# Side-chain swaps in a minibinder against a RidA family protein

The starting design is a 68-residue minibinder set against a RidA family protein from Gammaproteobacteria. All structures and binding effects here are computed rather than measured, and may be mistaken.

Target: MNIGRHQTNERTSQVVVYNNVAYLCGQVAANADADITEQTKTMLAKVDALLDSVGSDRTRLLSATIFLKTMDDFAAMNSVWEQWLSAGHAPARACVQAAMARPELLVEISVTAAC

Starting design: DIYRYFFYDPDFRRFIAERRGLDADEVEPEEYDEDEDGQPLLLYRASNGLYIIVFANLVLQFLARLRQ

The binder's third strand lies along a target helix. Binder Tyr51 hydrogen-bonds to target Glu38 and rests against Lys41 and Thr42, while binder Ile53 and Phe55 cover the stretch from target Ala45 to Ala49. The binder's first strand meets the target loop around Ala30, and binder Arg19 and Arg20 form salt bridges with target Asp52 and Asp48, respectively. Each variant is built on the incumbent, the best design so far, and compared with it.

## Y51L

As a result of Y51L, predicted affinity falls sharply, and the variant has no reliable pose. Leucine lacks both the hydroxyl that binder Tyr51 offers target Glu38 and the ring it lays against Lys41 and Thr42. Either loss could matter.

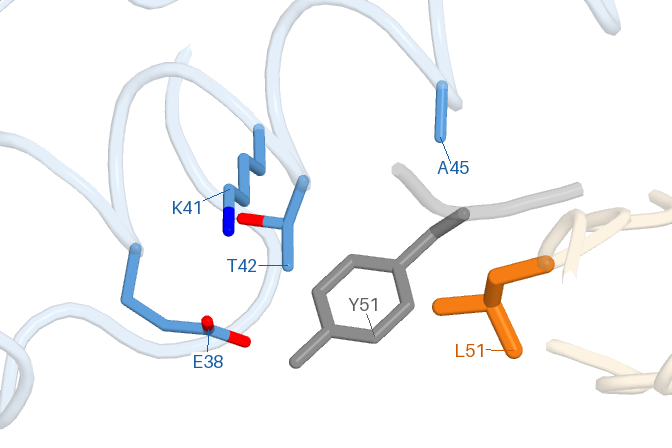
Y51L beside target Glu38, Lys41, Thr42 and Ala45, with the old side chain gray, the new one orange and target residues blue. In every panel, a dashed line is a polar contact in that particular model; the text counts only contacts that most of the models share.

## N48L and N57D

On this prediction, N48L with N57D would make binding much weaker, leaving the pose uncertain. In the incumbent, binder Asn48 makes a backbone hydrogen bond to target Gln83, and binder Asn57 hydrogen-bonds to target Asp52. An aspartate there could repel Asp52, but the swaps cannot be judged separately.

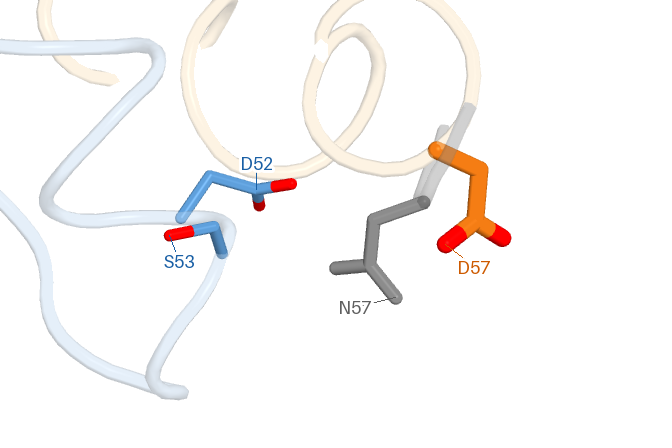
N57D near target Asp52 and Ser53, with the variant laid onto the incumbent's pose.

## D35N and N57F

D35N with N57F merits a look because it greatly impairs modelled binding. No dependable pose emerges. The first swap removes the charge with which binder Asp35 pairs with target Arg102, and the second removes the amide facing target Asp52. Either or both may be responsible.

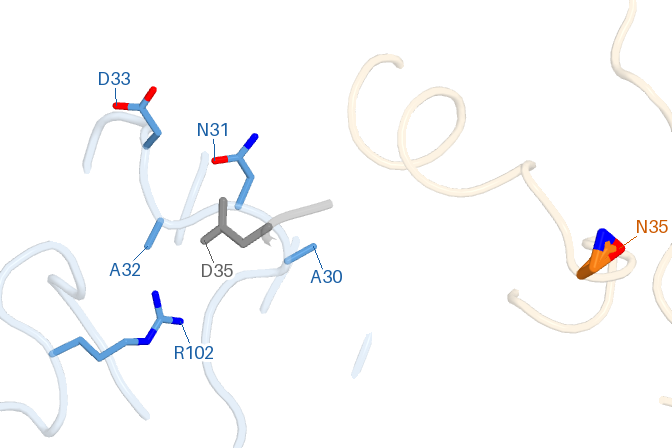
D35N near target Ala30, Asn31, Ala32 and Arg102, with the variant superposed on the incumbent's pose.

## L58Q

Set against the incumbent, the L58Q variant is predicted to bind tighter. In the binder's third helix, Leu58 only grazes target Asp52, whereas glutamine hydrogen-bonds to the backbone of target Ala49.

The pose also shifts. Binder Ile53 reaches target Thr42, and binder Phe55 gains target Lys46 and Leu50, while binder Tyr32 leaves target Ala30, Asn31 and Glu38. The benefit may come from this reseating as well as from the new bond. L58Q is carried forward.

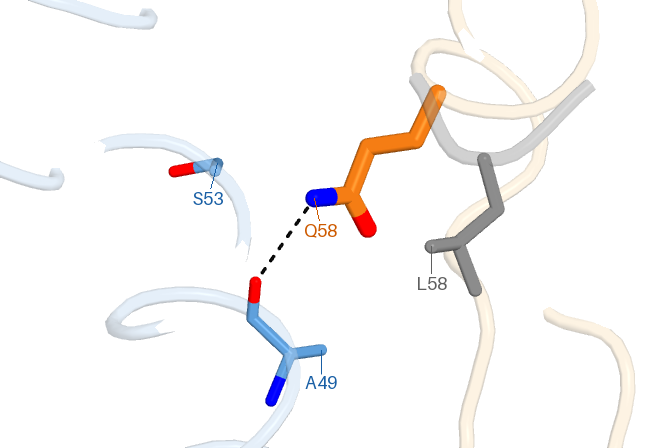
L58Q near target Ala49 and Ser53, with the old binder laid onto the new pose.

## I53V

With I53V, the binder's modelled hold on the target tightens. Binder Ile53 touches target Thr42, Ala45 and Lys46; valine trades Thr42 for Ala49. Binder Leu41, Leu43 and Leu50 gain contact with target Ala30, Thr42 and Lys41, respectively, although binder Asn57 loses a hydrogen bond to target Gln7. The smaller side chain plausibly lets the strand settle against the helix. I53V is kept.

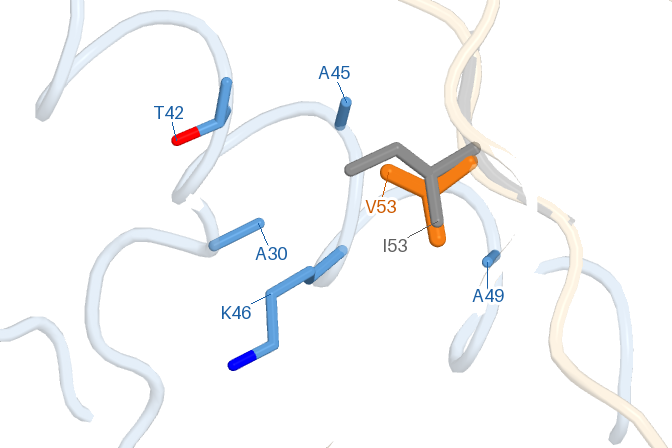
I53V among target Ala30, Thr42, Ala45, Lys46 and Ala49.

## L50F

If L50F is made, binding is expected to be poorer. Binder Leu50 rests on target Lys41 and Gln83, and phenylalanine extends that contact to Val80 and Trp84. Binder Glu36 also meets target Arg102. However, binder Leu41 and Leu43 lose their packing, and binder Asn48 loses its bond to target Gln83. In this setting, those losses may outweigh the ring's wider reach.

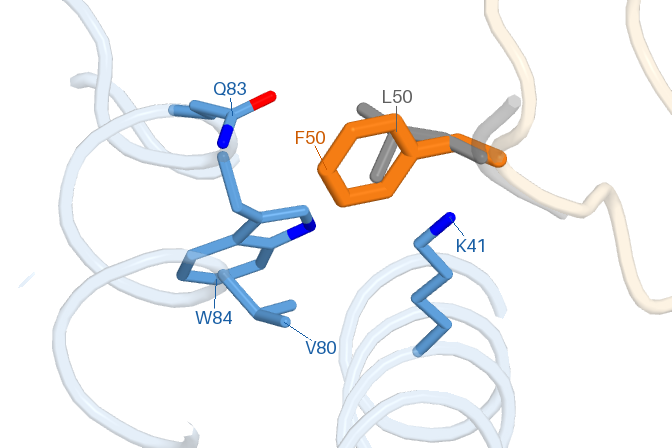
L50F beside target Lys41, Val80, Gln83 and Trp84.

## I52M

I52M brings a steep drop in predicted affinity. At binder position 52, both isoleucine and methionine merely brush target Ala45, so the contacts do not explain the result. The branched residue may help maintain the binder's third strand.

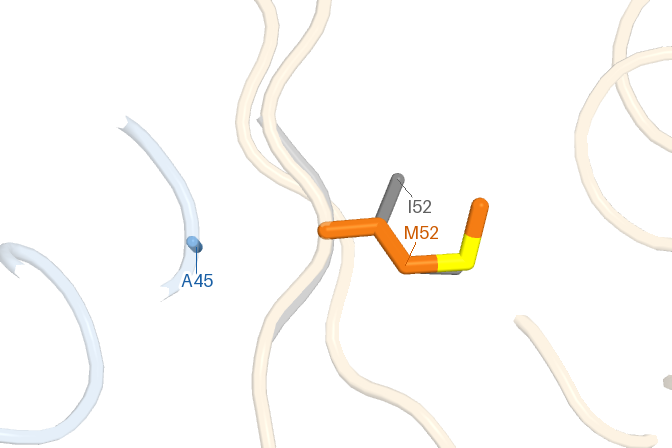
I52M near target Ala45.

## Y51Q

On this prediction, Y51Q would make binding far weaker, with no trustworthy pose. Glutamine could in principle hydrogen-bond to target Glu38, but it lacks the flat surface that tyrosine presents to Lys41 and Thr42. Together with Y51L, this suggests that neither polarity nor hydrophobicity alone replaces tyrosine.

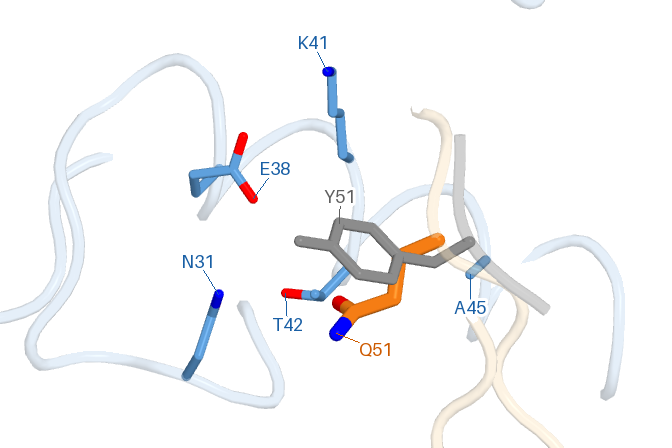
Y51Q near target Glu38, Lys41 and Thr42, with the variant laid onto the incumbent's pose.

## E36Y

E36Y deserves attention because it severely impairs computed binding. The variant cannot be placed with confidence. Glu36, in a binder loop, forms a salt bridge with target Arg102. Tyrosine removes the charge and adds bulk, either of which could unsettle this edge of the interface.

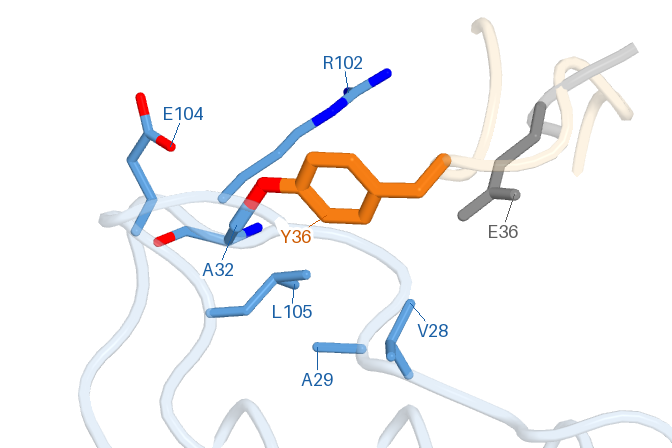
E36Y near target Val28, Ala29, Ala32, Arg102, Glu104 and Leu105.

## Q58H

Compared with the incumbent, the Q58H variant is predicted to bind much more weakly, and its pose is unresolved. Binder Gln58 lies against target Ala49 and hydrogen-bonds to its backbone. Histidine can also donate a hydrogen bond, but its rigid ring may not reach the same spot.

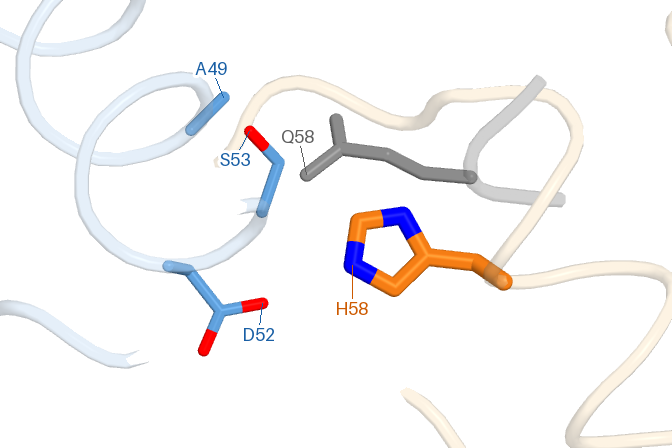
Q58H near target Ala49, Asp52 and Ser53.

## D33L

With D33L, the predicted hold on the target tightens. In the incumbent, Asp33 on the binder's first strand makes only glancing contact with target Ala30. Leucine settles against both Ala30 and Asn31, probably because a nonpolar side chain covers this loop without the cost of stripping water from a charge. This variant becomes the incumbent.

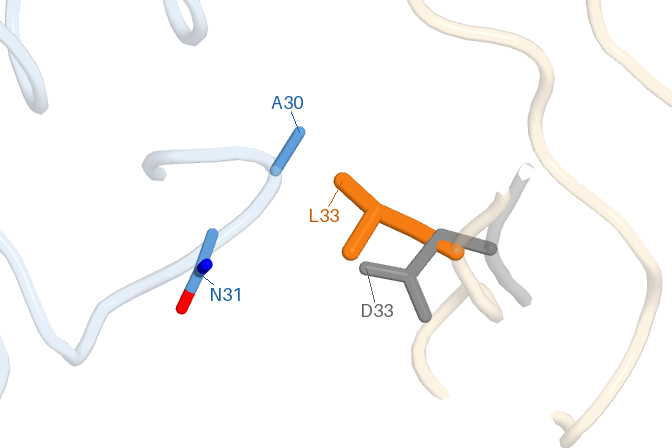
D33L beside target Ala30 and Asn31.

## L50V

If L50V is made, binding is expected to be far poorer. Binder Leu50 reaches target Lys41 and Gln83, but valine keeps no lasting contact and appears too short. The backbone hydrogen bonds from binder Asn48 to target Gln83 and from binder Gly49 to target Lys41 also disappear.

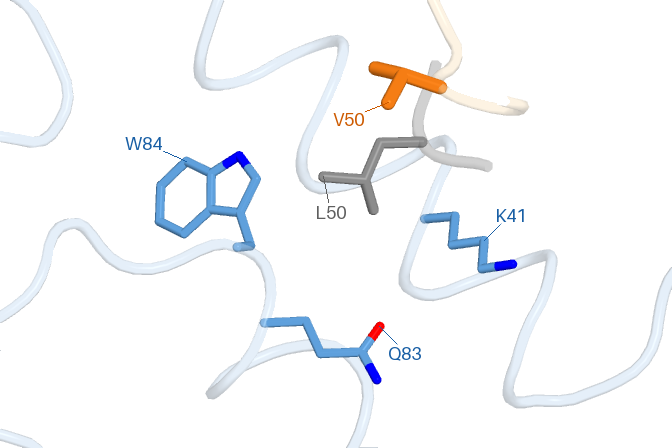
L50V near target Lys41, Gln83 and Trp84.

## Q58W

As a result of Q58W, predicted affinity decreases. Tryptophan gives up the hydrogen bond to the backbone of target Ala49 and only skims Asp52. Like leucine and histidine, it seems a poorer match than a slender, flexible amide.

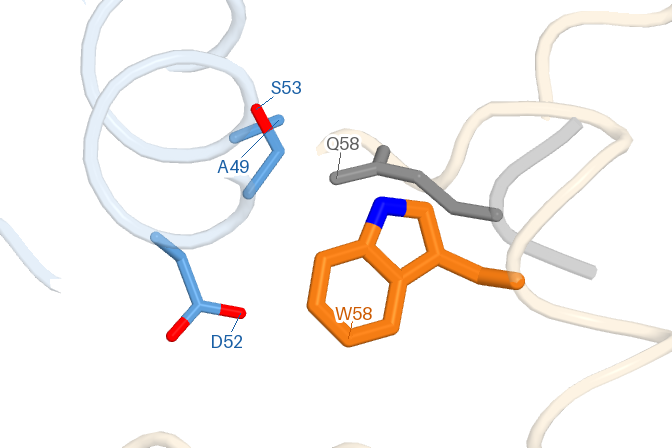
Q58W near target Ala49, Asp52 and Ser53.

## D37N

On this prediction, D37N would leave binding about the same. Asp37, in a binder loop, hydrogen-bonds to target Asn9, which asparagine only grazes. That bond apparently contributes little, and the incumbent stays.

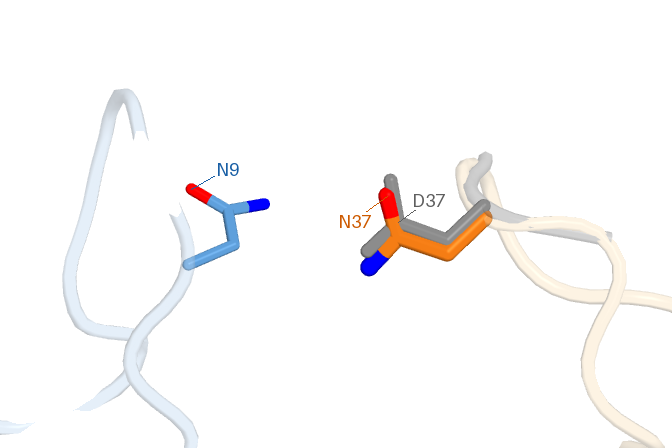
D37N near target Asn9.

## V53F

V53F is of interest because it greatly impairs predicted binding. No convincing pose is found. Binder Val53 fits against target Ala45, Lys46 and Ala49, where a phenyl ring probably lacks room. The preference for valine over isoleucine points the same way.

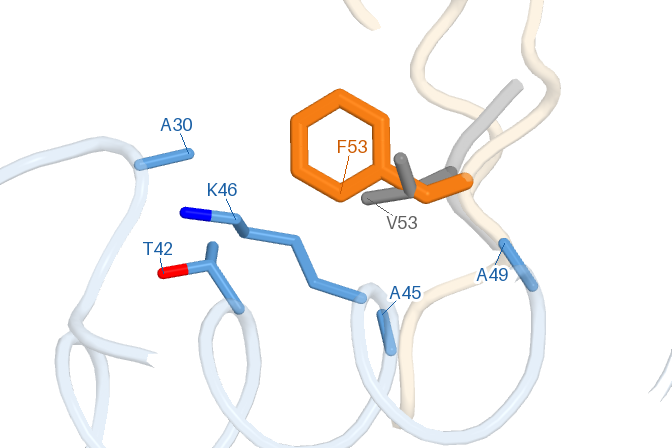
V53F among target Ala30, Thr42, Ala45, Lys46 and Ala49.

## L50F and F55H

Against the incumbent, the variant with L50F and F55H is predicted to bind more weakly. Binder Phe50 again adds target Val80 and Trp84, while binder Asn48 loses its bond to target Gln83. Binder His55 only brushes target Gln7, Ala49 and Leu50, where phenylalanine sits firmly on Lys46, Ala49 and Leu50. A polar ring may suit that patch less, but the pairing leaves each swap's share unknown.

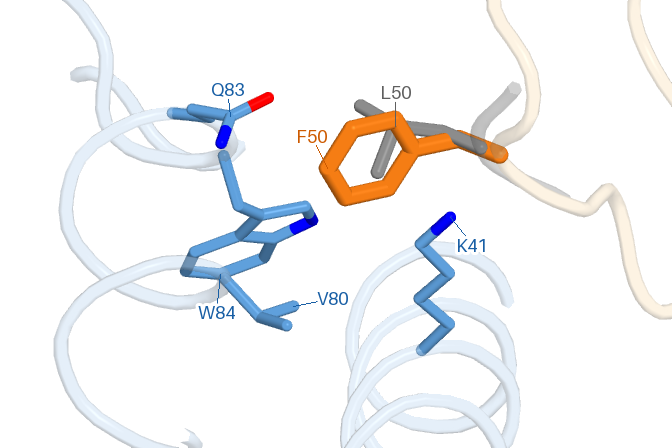
L50F, from the variant also carrying F55H, beside target Lys41, Val80, Gln83 and Trp84.

## F55A

With F55A, the modelled hold on the target loosens greatly. Alanine loses the ring's contact with target Lys46, Ala49 and Leu50. Binder Leu41 and Leu50 also leave target Ala30 and Lys41, and binder Gln58 loses its bond to target Ala49. The ring therefore seems to steady the wider interface.

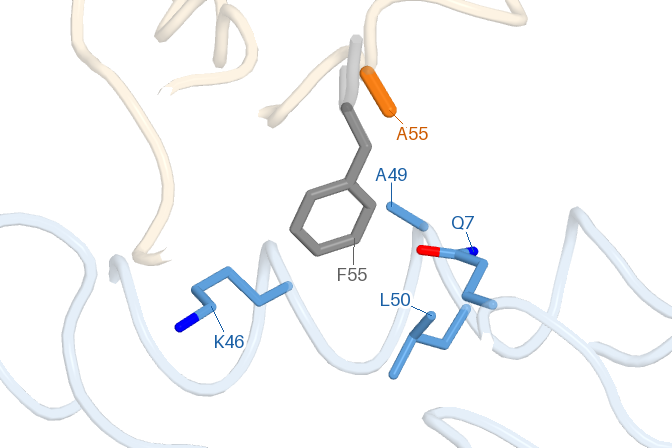
F55A near target Gln7, Lys46, Ala49 and Leu50.

## L50F and L63A

If L50F and L63A are made together, binding is expected to be better. Binder Phe50 again spans target Lys41, Val80, Gln83 and Trp84, and binder Glu36 gains a salt bridge with target Arg102. Binder Leu41 leaves target Ala30, and binder Asn48 loses its bond to target Gln83.

Position 63, in the binder's third helix, has no persistent target contact with either side chain, so any effect is presumably indirect. L50F alone was predicted to weaken binding, but that was before D33L, so the gain cannot be assigned to L63A alone. Both swaps are carried forward.

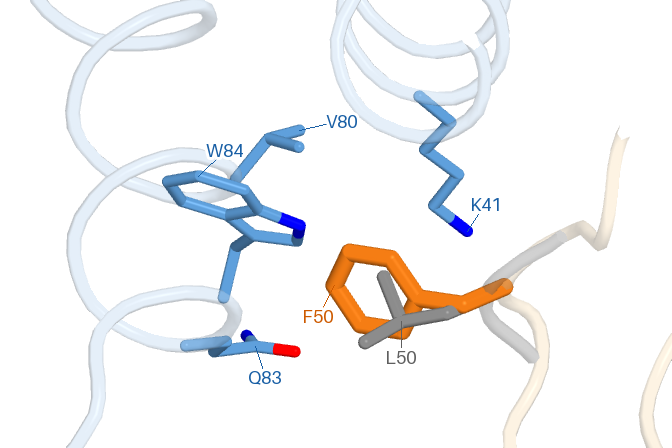
L50F, from the variant also carrying L63A, beside target Lys41, Val80, Gln83 and Trp84.

## L33E

As a result of L33E, predicted affinity decreases. Glutamate only skims target Ala30 and Asn31, which leucine covers, and the salt bridge between binder Glu36 and target Arg102 is lost. As with aspartate, a carboxylate seems ill suited to this spot.

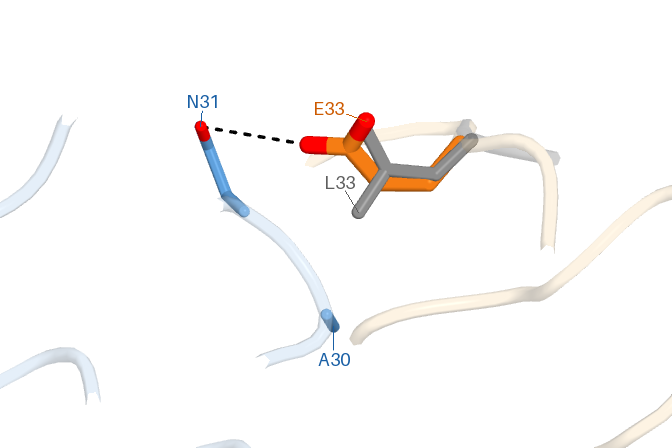
L33E beside target Ala30 and Asn31.

## The final design

The best design carries D33L, L50F, I53V, L58Q and L63A. It is predicted to bind far better than the starting design, and its interface is modelled with confidence.

Final design: DIYRYFFYDPDFRRFIAERRGLDADEVEPEEYLEDEDGQPLLLYRASNGFYIVVFANQVLQFAARLRQ

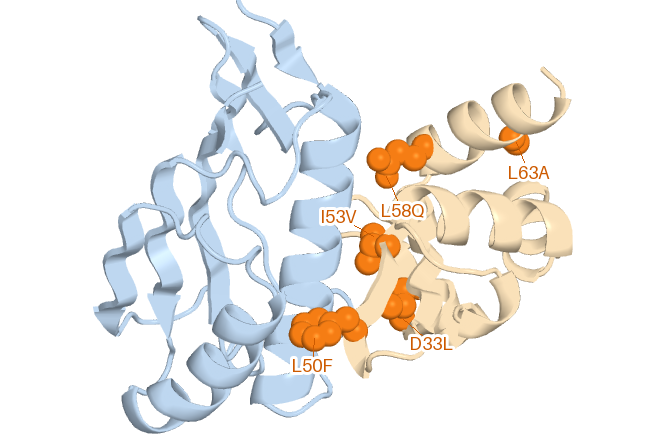
The final complex, with the target pale blue, the binder pale orange and side chains that differ from the start as orange spheres.

## What the predictions favor

The predictions favor a binder strand fitted closely to the target helix running from Glu38 to Leu50. Binder position 51 calls for tyrosine, with its hydroxyl on target Glu38 and its ring on Lys41 and Thr42. Position 53 prefers a small branched residue over target Ala45 and Ala49, and position 55 a large nonpolar ring by target Lys46 and Leu50. Binder position 50 needs at least leucine's reach; phenylalanine extends to target Val80 and Trp84 but is favored only in the design that also has Leu33 and Ala63.

Around this core, the predictions favor binder Gln58 for the backbone of target Ala49, a nonpolar binder residue 33 for target Ala30 and Asn31, and binder Glu36 opposite target Arg102. Binder Arg19 and Arg20 both end up paired with target Asp52, though neither is varied.

On the binder, the changes to avoid are shortening positions 50 or 55, enlarging 53, replacing Tyr51, and placing a ring at 36 or 58 or an acid at 33. Ile52 is also best retained, although it scarcely meets the target.